Client: A methionine sits amid the strands at the binding site of my target, the chaperone NapD from Gemmobacter. I have a nanobody modelled against that site.

The target sequence is MTTELHIASLVVRIDPARMAEVLPRLNALPQIEVALHDPSGKLVLMMETTDEAAIAGTLTRIQLMDGVASAALVYHHNLEPDEAAQTEGNAR

The starting nanobody is QVQLQESGGGLVQAGGSLRLSCAASGNISLYILMGWYRQAPGKERELVAGIFFGGTTKYADSVKGRFTISRDNAKNTVYLQMNSLKPEDTAVYYCAVKAISLEDLSEAHYYWGQGTQVTVSS

Structure prediction before any mutation:
């Protein structure tokens, strides 16, 4: 089974006073890691999945979560990294 | 920014083992992939092994079953265990990290170590 690996990041904004309530719910989402959060109520979530449709579904689920003001997909790429082929960006 | 320091290279007899380490400094909270590339004289740089932030690993066909990539989250360090080494594994080995930019979350960048020489004699 040759399934592409999808990497996505989401920016989520919450009321910072509710961080203690909302953060555990975000951490409980499947295939999600809360990579960063700060006192302003901004969080950056990372998602790794072989199911591209799960990205859209997870985004919608977060957008509808009580305590979440907004959520947006900000990075999405299918990563079969092959530096010799260089199909993405130019790192040095 | 991200800085990478490799260690563990050297000279080894065929059939032997080495363990490479790559310590990352700086903010790697948004890393996508950490891995190892190698380049032998007169050849193109090639992927050896990579580990994605969620734990998925990838290996070049030539090293499958002999090399293992792993990560120590507490030390921000990735390792390459190289067993059953062959003369054709001789190369400079480079640590690499692909990470989302903290300055522009829609962009990702590669960061590279300086390289460590691995020489396998028969």
């Amino acid at each position: 089974m040759t399934t592409e690996l999808h990497i996505a990041s989401l920016v989520v904004r919450i009321d910072p006073a509710r961080m203690a309530e909302v953060l555990p719910r975000l951490n409980a989402l499947p295939q999600i890691e809360v990579a960063l959060h700060d006192p302003s109520g901004k969080l950056v979530l990372m998602m790794e999945t072989t199911d591209e449709a799960a990205i859209a579904g997870t985004l919608t689920r977060i957008q509808l979560m009580d305590g979440v003001a907004s959520a947006a997909l900000v990075y999405h790429h299918n990563l079969e990294p092959d530096e010799a082929a260089q199909t993405e960006g130019n790192a040095r | 920014q991200v800085q990478l320091q490799e260690s563990g290279g050297g000279l080894v007899q065929a059939g032997g083992s080495l363990r490479l380490s790559c310590a990352a400094s700086g903010n790697i909270s948004l890393y996508i992939l950490m891995g190892w590339y190698r380049q032998a004289p007169g050849k193109e740089r090639e992927l050896v092994a990579g580990i994605f932030f969620g734990g998925t690993t990838k290996y070049a066909d030539s090293v499958k079953g002999r090399f293992t990539i792993s990560r120590d989250n507490a030390k921000n360090t990735v390792y390459l265990q190289m067993n059953s080494l062959k003369p054709e594994d001789t190369a400079v080995y480079y640590c690499a990290v692909k990470a989302i930019s903290l300055e522009d979350l829609s962009e990702a960048h590669y960061y590279w170590g300086q390289g460590t020489q691995v020489t396998v004699s028969s």

How do they meet?

Consultant: That methionine is the target's M46, contacted by the binder's L30 in CDR1, F53 in CDR2 and I100 in CDR3. The target's Y75 also meets I100, along with the binder's I32 and A108. Numbering runs sequentially along each chain, with no antibody scheme. All the structures and outcomes here are computed, and none is confirmed by experiment.

Client: I'll compare each candidate with the baseline, meaning the best design so far. What does I28→G do in CDR1?

Consultant: Computed binding goes up, and this becomes the baseline. I28 has no stable contact with the target, while glycine brushes the target's L36. The pose shifts: the binder's L30 gains A35, I32 trades I7 for M46, F52 trades L5 for I7, and S29 leaves L36. Glycine's flexibility may let the loop settle differently.

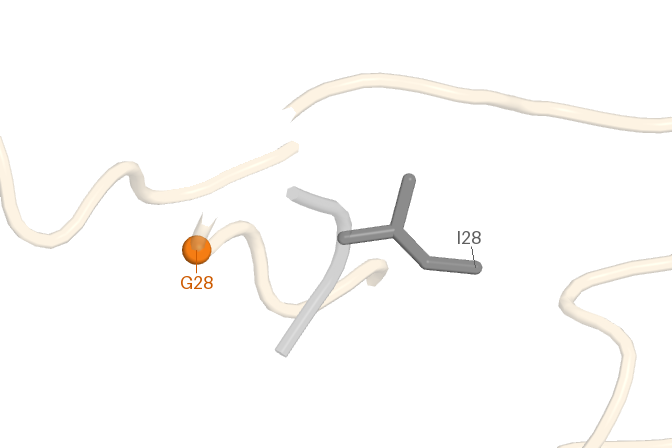
The binder's I28→G, with no target residue near enough to draw; close-ups show the old side chain in gray, the new one in orange and target residues in blue. Dashes in these pictures mark polar contacts in a single prediction; the discussion ignores those that don't recur across predictions.

Client: What about I32→M, in the same loop?

Consultant: Predicted affinity falls sharply, so I32 stays. Both side chains lie against the target's M46 and Y75, so the contacts don't explain the drop. Perhaps the compact, branched isoleucine fits more snugly than a long, flexible methionine.

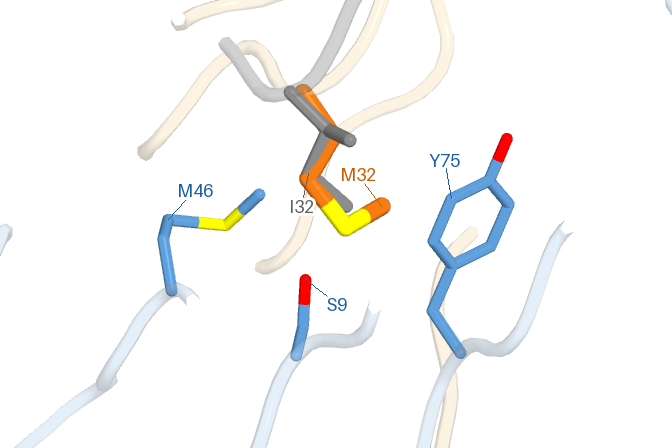
I32→M beside the target's S9, M46 and Y75.

Client: And L105→M in CDR3?

Consultant: This mutation is expected to help, and it joins G28 in the baseline. Leucine rests on the target's V11 and K42; methionine keeps both and also reaches R13. Arginine and lysine have hydrocarbon stems that a flexible nonpolar side chain can lie along, which may account for the gain. Elsewhere, the binder's F52 picks up L79, while T56 loses its hydrogen bond to E48.

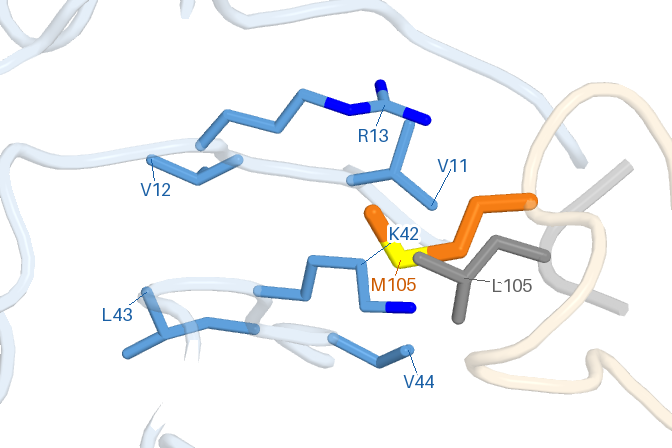
L105→M with the target's V11, R13, K42 and their neighbours.

Client: How does L102→H fare, also in CDR3?

Consultant: It is predicted to diminish binding greatly, and the baseline stands. L102 nestles against the target's L36, D38 and K42, and its backbone forms a hydrogen bond to K42. With histidine, no reliable pose emerges, so there are no new contacts to read. A flat, polar ring may be a poor substitute for leucine's nonpolar tip.

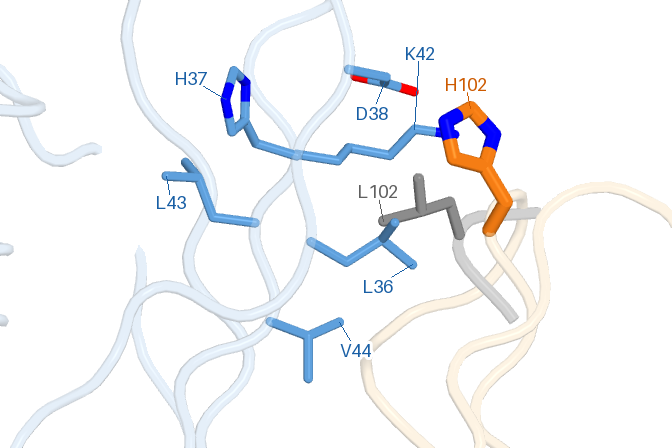
L102→H overlaid on the baseline pose, near the target's L36, D38 and K42.

Client: What happens with F52→T in CDR2?

Consultant: Computed binding goes down steeply, so F52 remains. Its ring spans the target's I7, Y75, H77 and L79. Threonine keeps only I7 from that group and adds a hydrogen bond to E48, in a different pose. That bond apparently cannot replace broad aromatic packing.

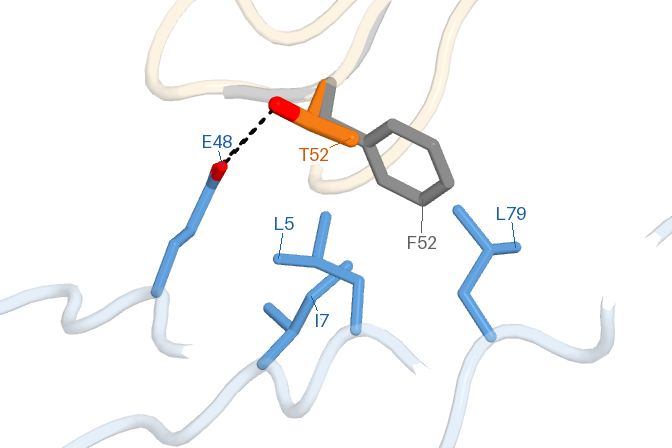
F52→T, with the old binder overlaid on the new pose, near the target's L5, I7, E48 and L79.

Client: Suppose we take L102→V?

Consultant: Predicted affinity decreases greatly, and leucine stays. The packing on the target's L36, D38 and K42 gives way to an uncertain pose. Valine is nonpolar too, but it is shorter and branches next to the backbone, so I infer that reach and shape matter here.

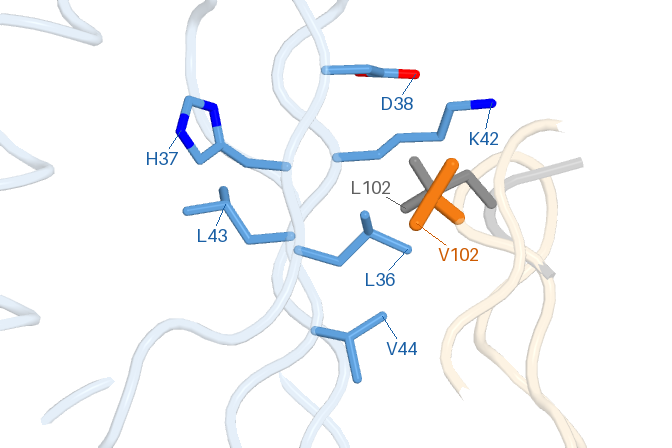
L102→V overlaid on the baseline pose, beside the target's L36, D38, K42 and V44.

Client: What does L30→W do in CDR1?

Consultant: It is expected to hurt badly and is not kept. L30 sits on a nonpolar patch made of the target's A35, L36, V44 and M46. Tryptophan loses V44, the pose moves, and the binder's F53 comes off A35. The large ring probably cannot settle where leucine does.

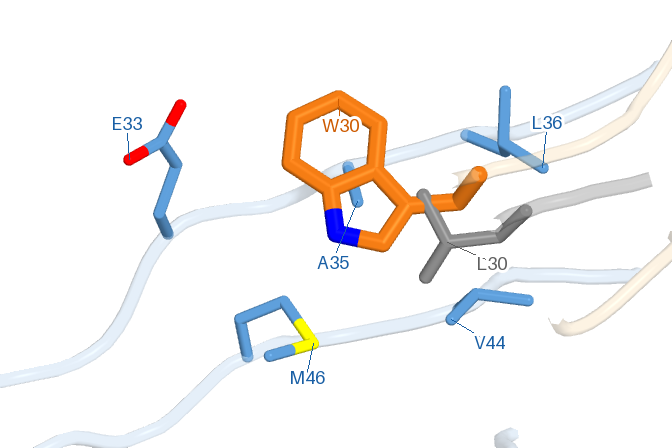
L30→W with the target's E33, A35, L36, V44 and M46.

Client: How about I32→F?

Consultant: Predicted affinity falls a long way, so the baseline keeps isoleucine. Phenylalanine has the same partners, the target's M46 and Y75, which leaves the loss unexplained by contacts. Taken with the methionine result, it suggests that this position needs a particular shape as well as a nonpolar side chain.

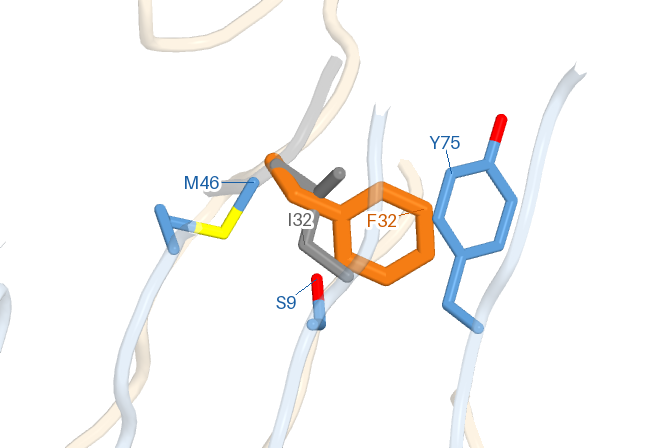
I32→F beside the target's S9, M46 and Y75.

Client: And T57→I in CDR2?

Consultant: Computed binding is essentially unchanged, and T57 stays. Threonine makes a backbone-to-backbone hydrogen bond with the target's A85. With isoleucine, that bond moves to Q86, the residue leans on Q86 and E88, and the binder's G54 gains a backbone hydrogen bond to E48. Extra contact with this polar stretch of the target seems to be worth little.

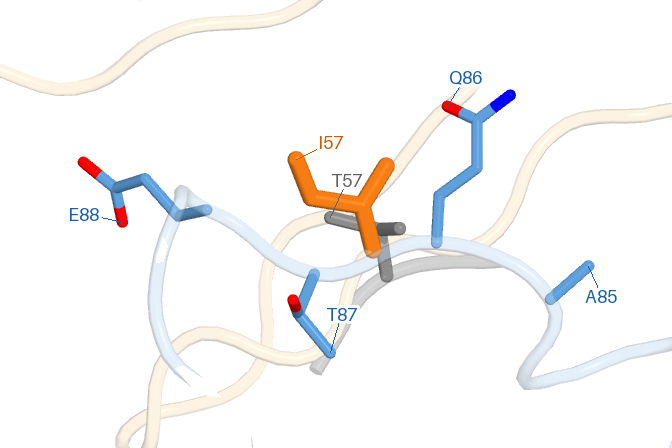
T57→I along the target's A85, Q86, T87 and E88.

Client: What is the effect of F53→L, in that same loop?

Consultant: The mutation is predicted to diminish binding severely, so we keep F53. Phenylalanine covers the target's E33, A35 and M46. Leucine loses E33 and only grazes the other two, and the pose shifts. The ring's breadth is probably what this surface needs.

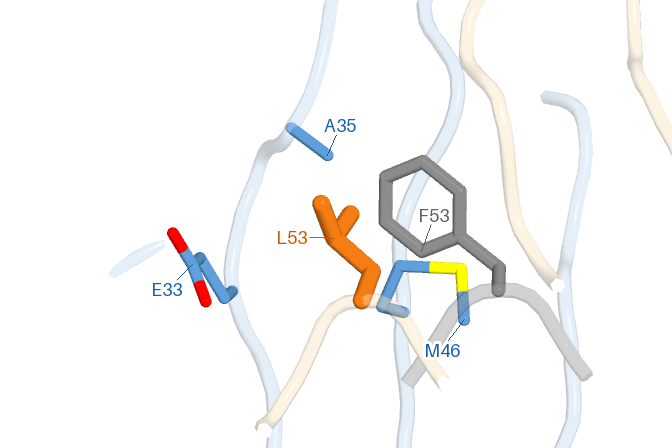
F53→L facing the target's E33, A35 and M46.

Client: Where does Y59→L leave us?

Consultant: Predicted affinity stays about level, and the baseline is retained. Y59, in CDR2, has no lasting contact with the target, and leucine merely skims the target's A84. Although the pose moves, this position appears peripheral.

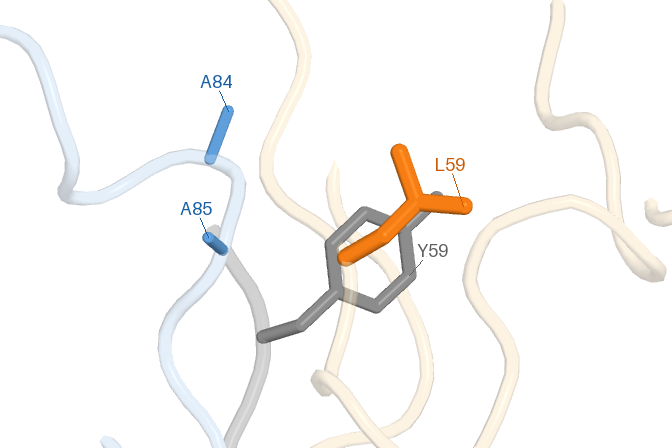
Y59→L near the target's A84 and A85.

Client: What about L102→E?

Consultant: Computed binding goes down sharply, so L102 stays. Its contacts with the target's L36, D38 and K42 are again replaced by no dependable pose. Glutamate might in principle pair with K42, but it also brings a negative charge close to D38 and the nonpolar L36. All three replacements are consistent with a spot that suits leucine's size, shape and lack of polarity.

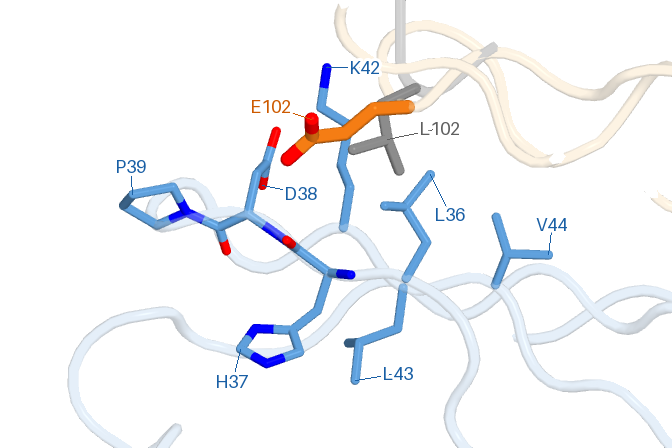
L102→E overlaid on the baseline pose, near the target's L36, D38, P39 and K42.

Client: And next door in CDR3, E103→V?

Consultant: Predicted affinity decreases steeply, and glutamate is retained. E103 has only a glancing contact with the target's K42, yet the valine candidate has no trustworthy pose. So light a contact doesn't explain so large a loss. Attraction to the lysine's positive charge or an effect on loop shape could be involved.

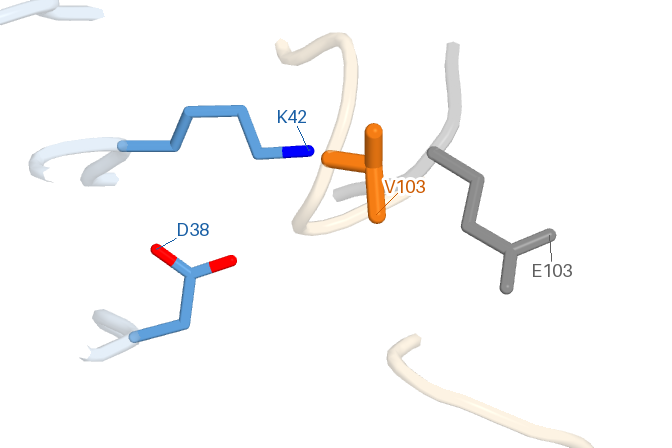
E103→V overlaid on the baseline pose, with the target's D38 and K42.

Client: How does G55→L turn out in CDR2?

Consultant: It is expected to hurt a great deal, so glycine stays. G55 just grazes the target's T87, and with leucine the complex cannot be placed with confidence. Glycine allows backbone angles that other residues resist, so the loop may need that freedom, or it may lack room for a side chain.

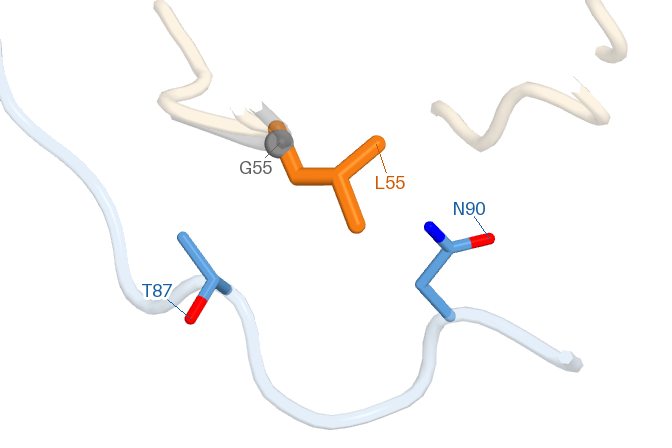
G55→L overlaid on the baseline pose, near the target's T87 and N90.

Client: What of its neighbour, T56→S?

Consultant: Predicted affinity rises, and S56 enters the baseline alongside G28 and M105. Threonine presses on the target's L5 and A84, whereas serine lightly touches L5, E48 and L79 in a shifted pose. These lighter contacts offer no clear reason for the gain. Dropping a methyl group may let CDR2 sit more comfortably.

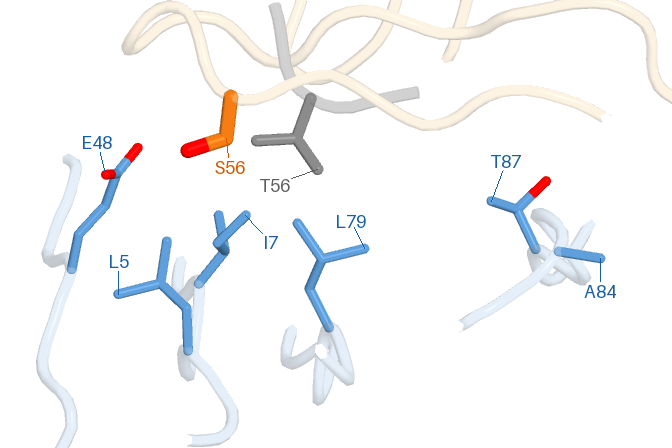
T56→S among the target's L5, I7, E48, L79, A84 and T87.

Client: With S56 in place, what does F52→T do?

Consultant: Computed binding again goes down sharply, and F52 stays. As before, threonine keeps the target's I7 and bonds to E48, but gives up Y75, H77 and L79. As the pose shifts, the binder's L33 gains L79, G54's backbone bonds to E48, and K58 bonds to the backbone of P81. Meanwhile L30 loses V44, K58 loses L79 and K98 loses Y75. The new hydrogen bonds seem unable to offset the lost packing.

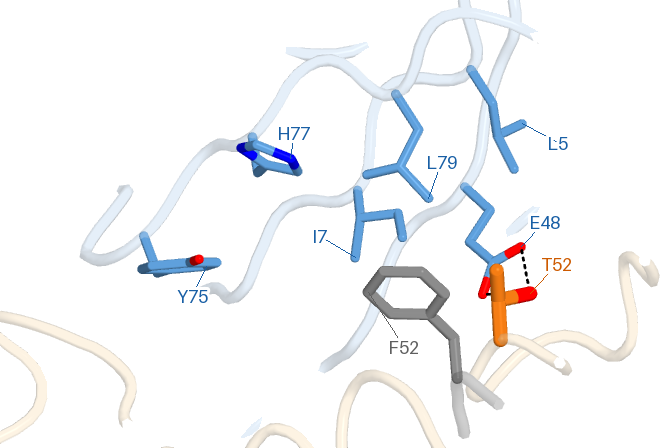
F52→T with the target's L5, I7, E48, Y75, H77 and L79.

Client: Which design comes out best overall?

Consultant: It is I28→G + T56→S + L105→M. Its predicted affinity is far higher than that of the starting nanobody, and its interface is modelled with confidence.

Its sequence is QVQLQESGGGLVQAGGSLRLSCAASGNGSLYILMGWYRQAPGKERELVAGIFFGGSTKYADSVKGRFTISRDNAKNTVYLQMNSLKPEDTAVYYCAVKAISLEDMSEAHYYWGQGTQVTVSS

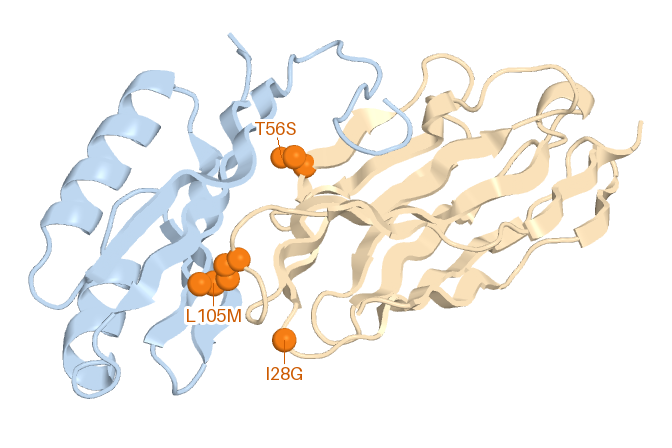
The whole final complex, with the target in pale blue, the binder in pale orange and the side chains that differ from the start as orange spheres.

Client: So what does this target want from a binder?

Consultant: The predictions favor closely fitted nonpolar side chains across its strands. Around the target's M46, that means leucine at binder position 30, isoleucine at 32 and phenylalanine at 53. They favor another phenylalanine at 52, spanning I7, Y75, H77 and L79. In CDR3, they favor leucine at 102 against L36, D38 and K42, glutamate at 103, and a flexible methionine at 105 reaching R13.

The binder's K58 on H77 and L79, K98 on Y75, I100 on V44 and framework Y37 on A91 also make contact, though no candidate tests them. At the edges, the predictions favor small residues, with glycine at 28 and 55 and serine at 56, and seem indifferent to the swaps at 57 and 59. They argue against adding bulk at 30, 32 or 55, shrinking the rings at 52 and 53, replacing L102 or E103, and trading broad packing for a hydrogen bond.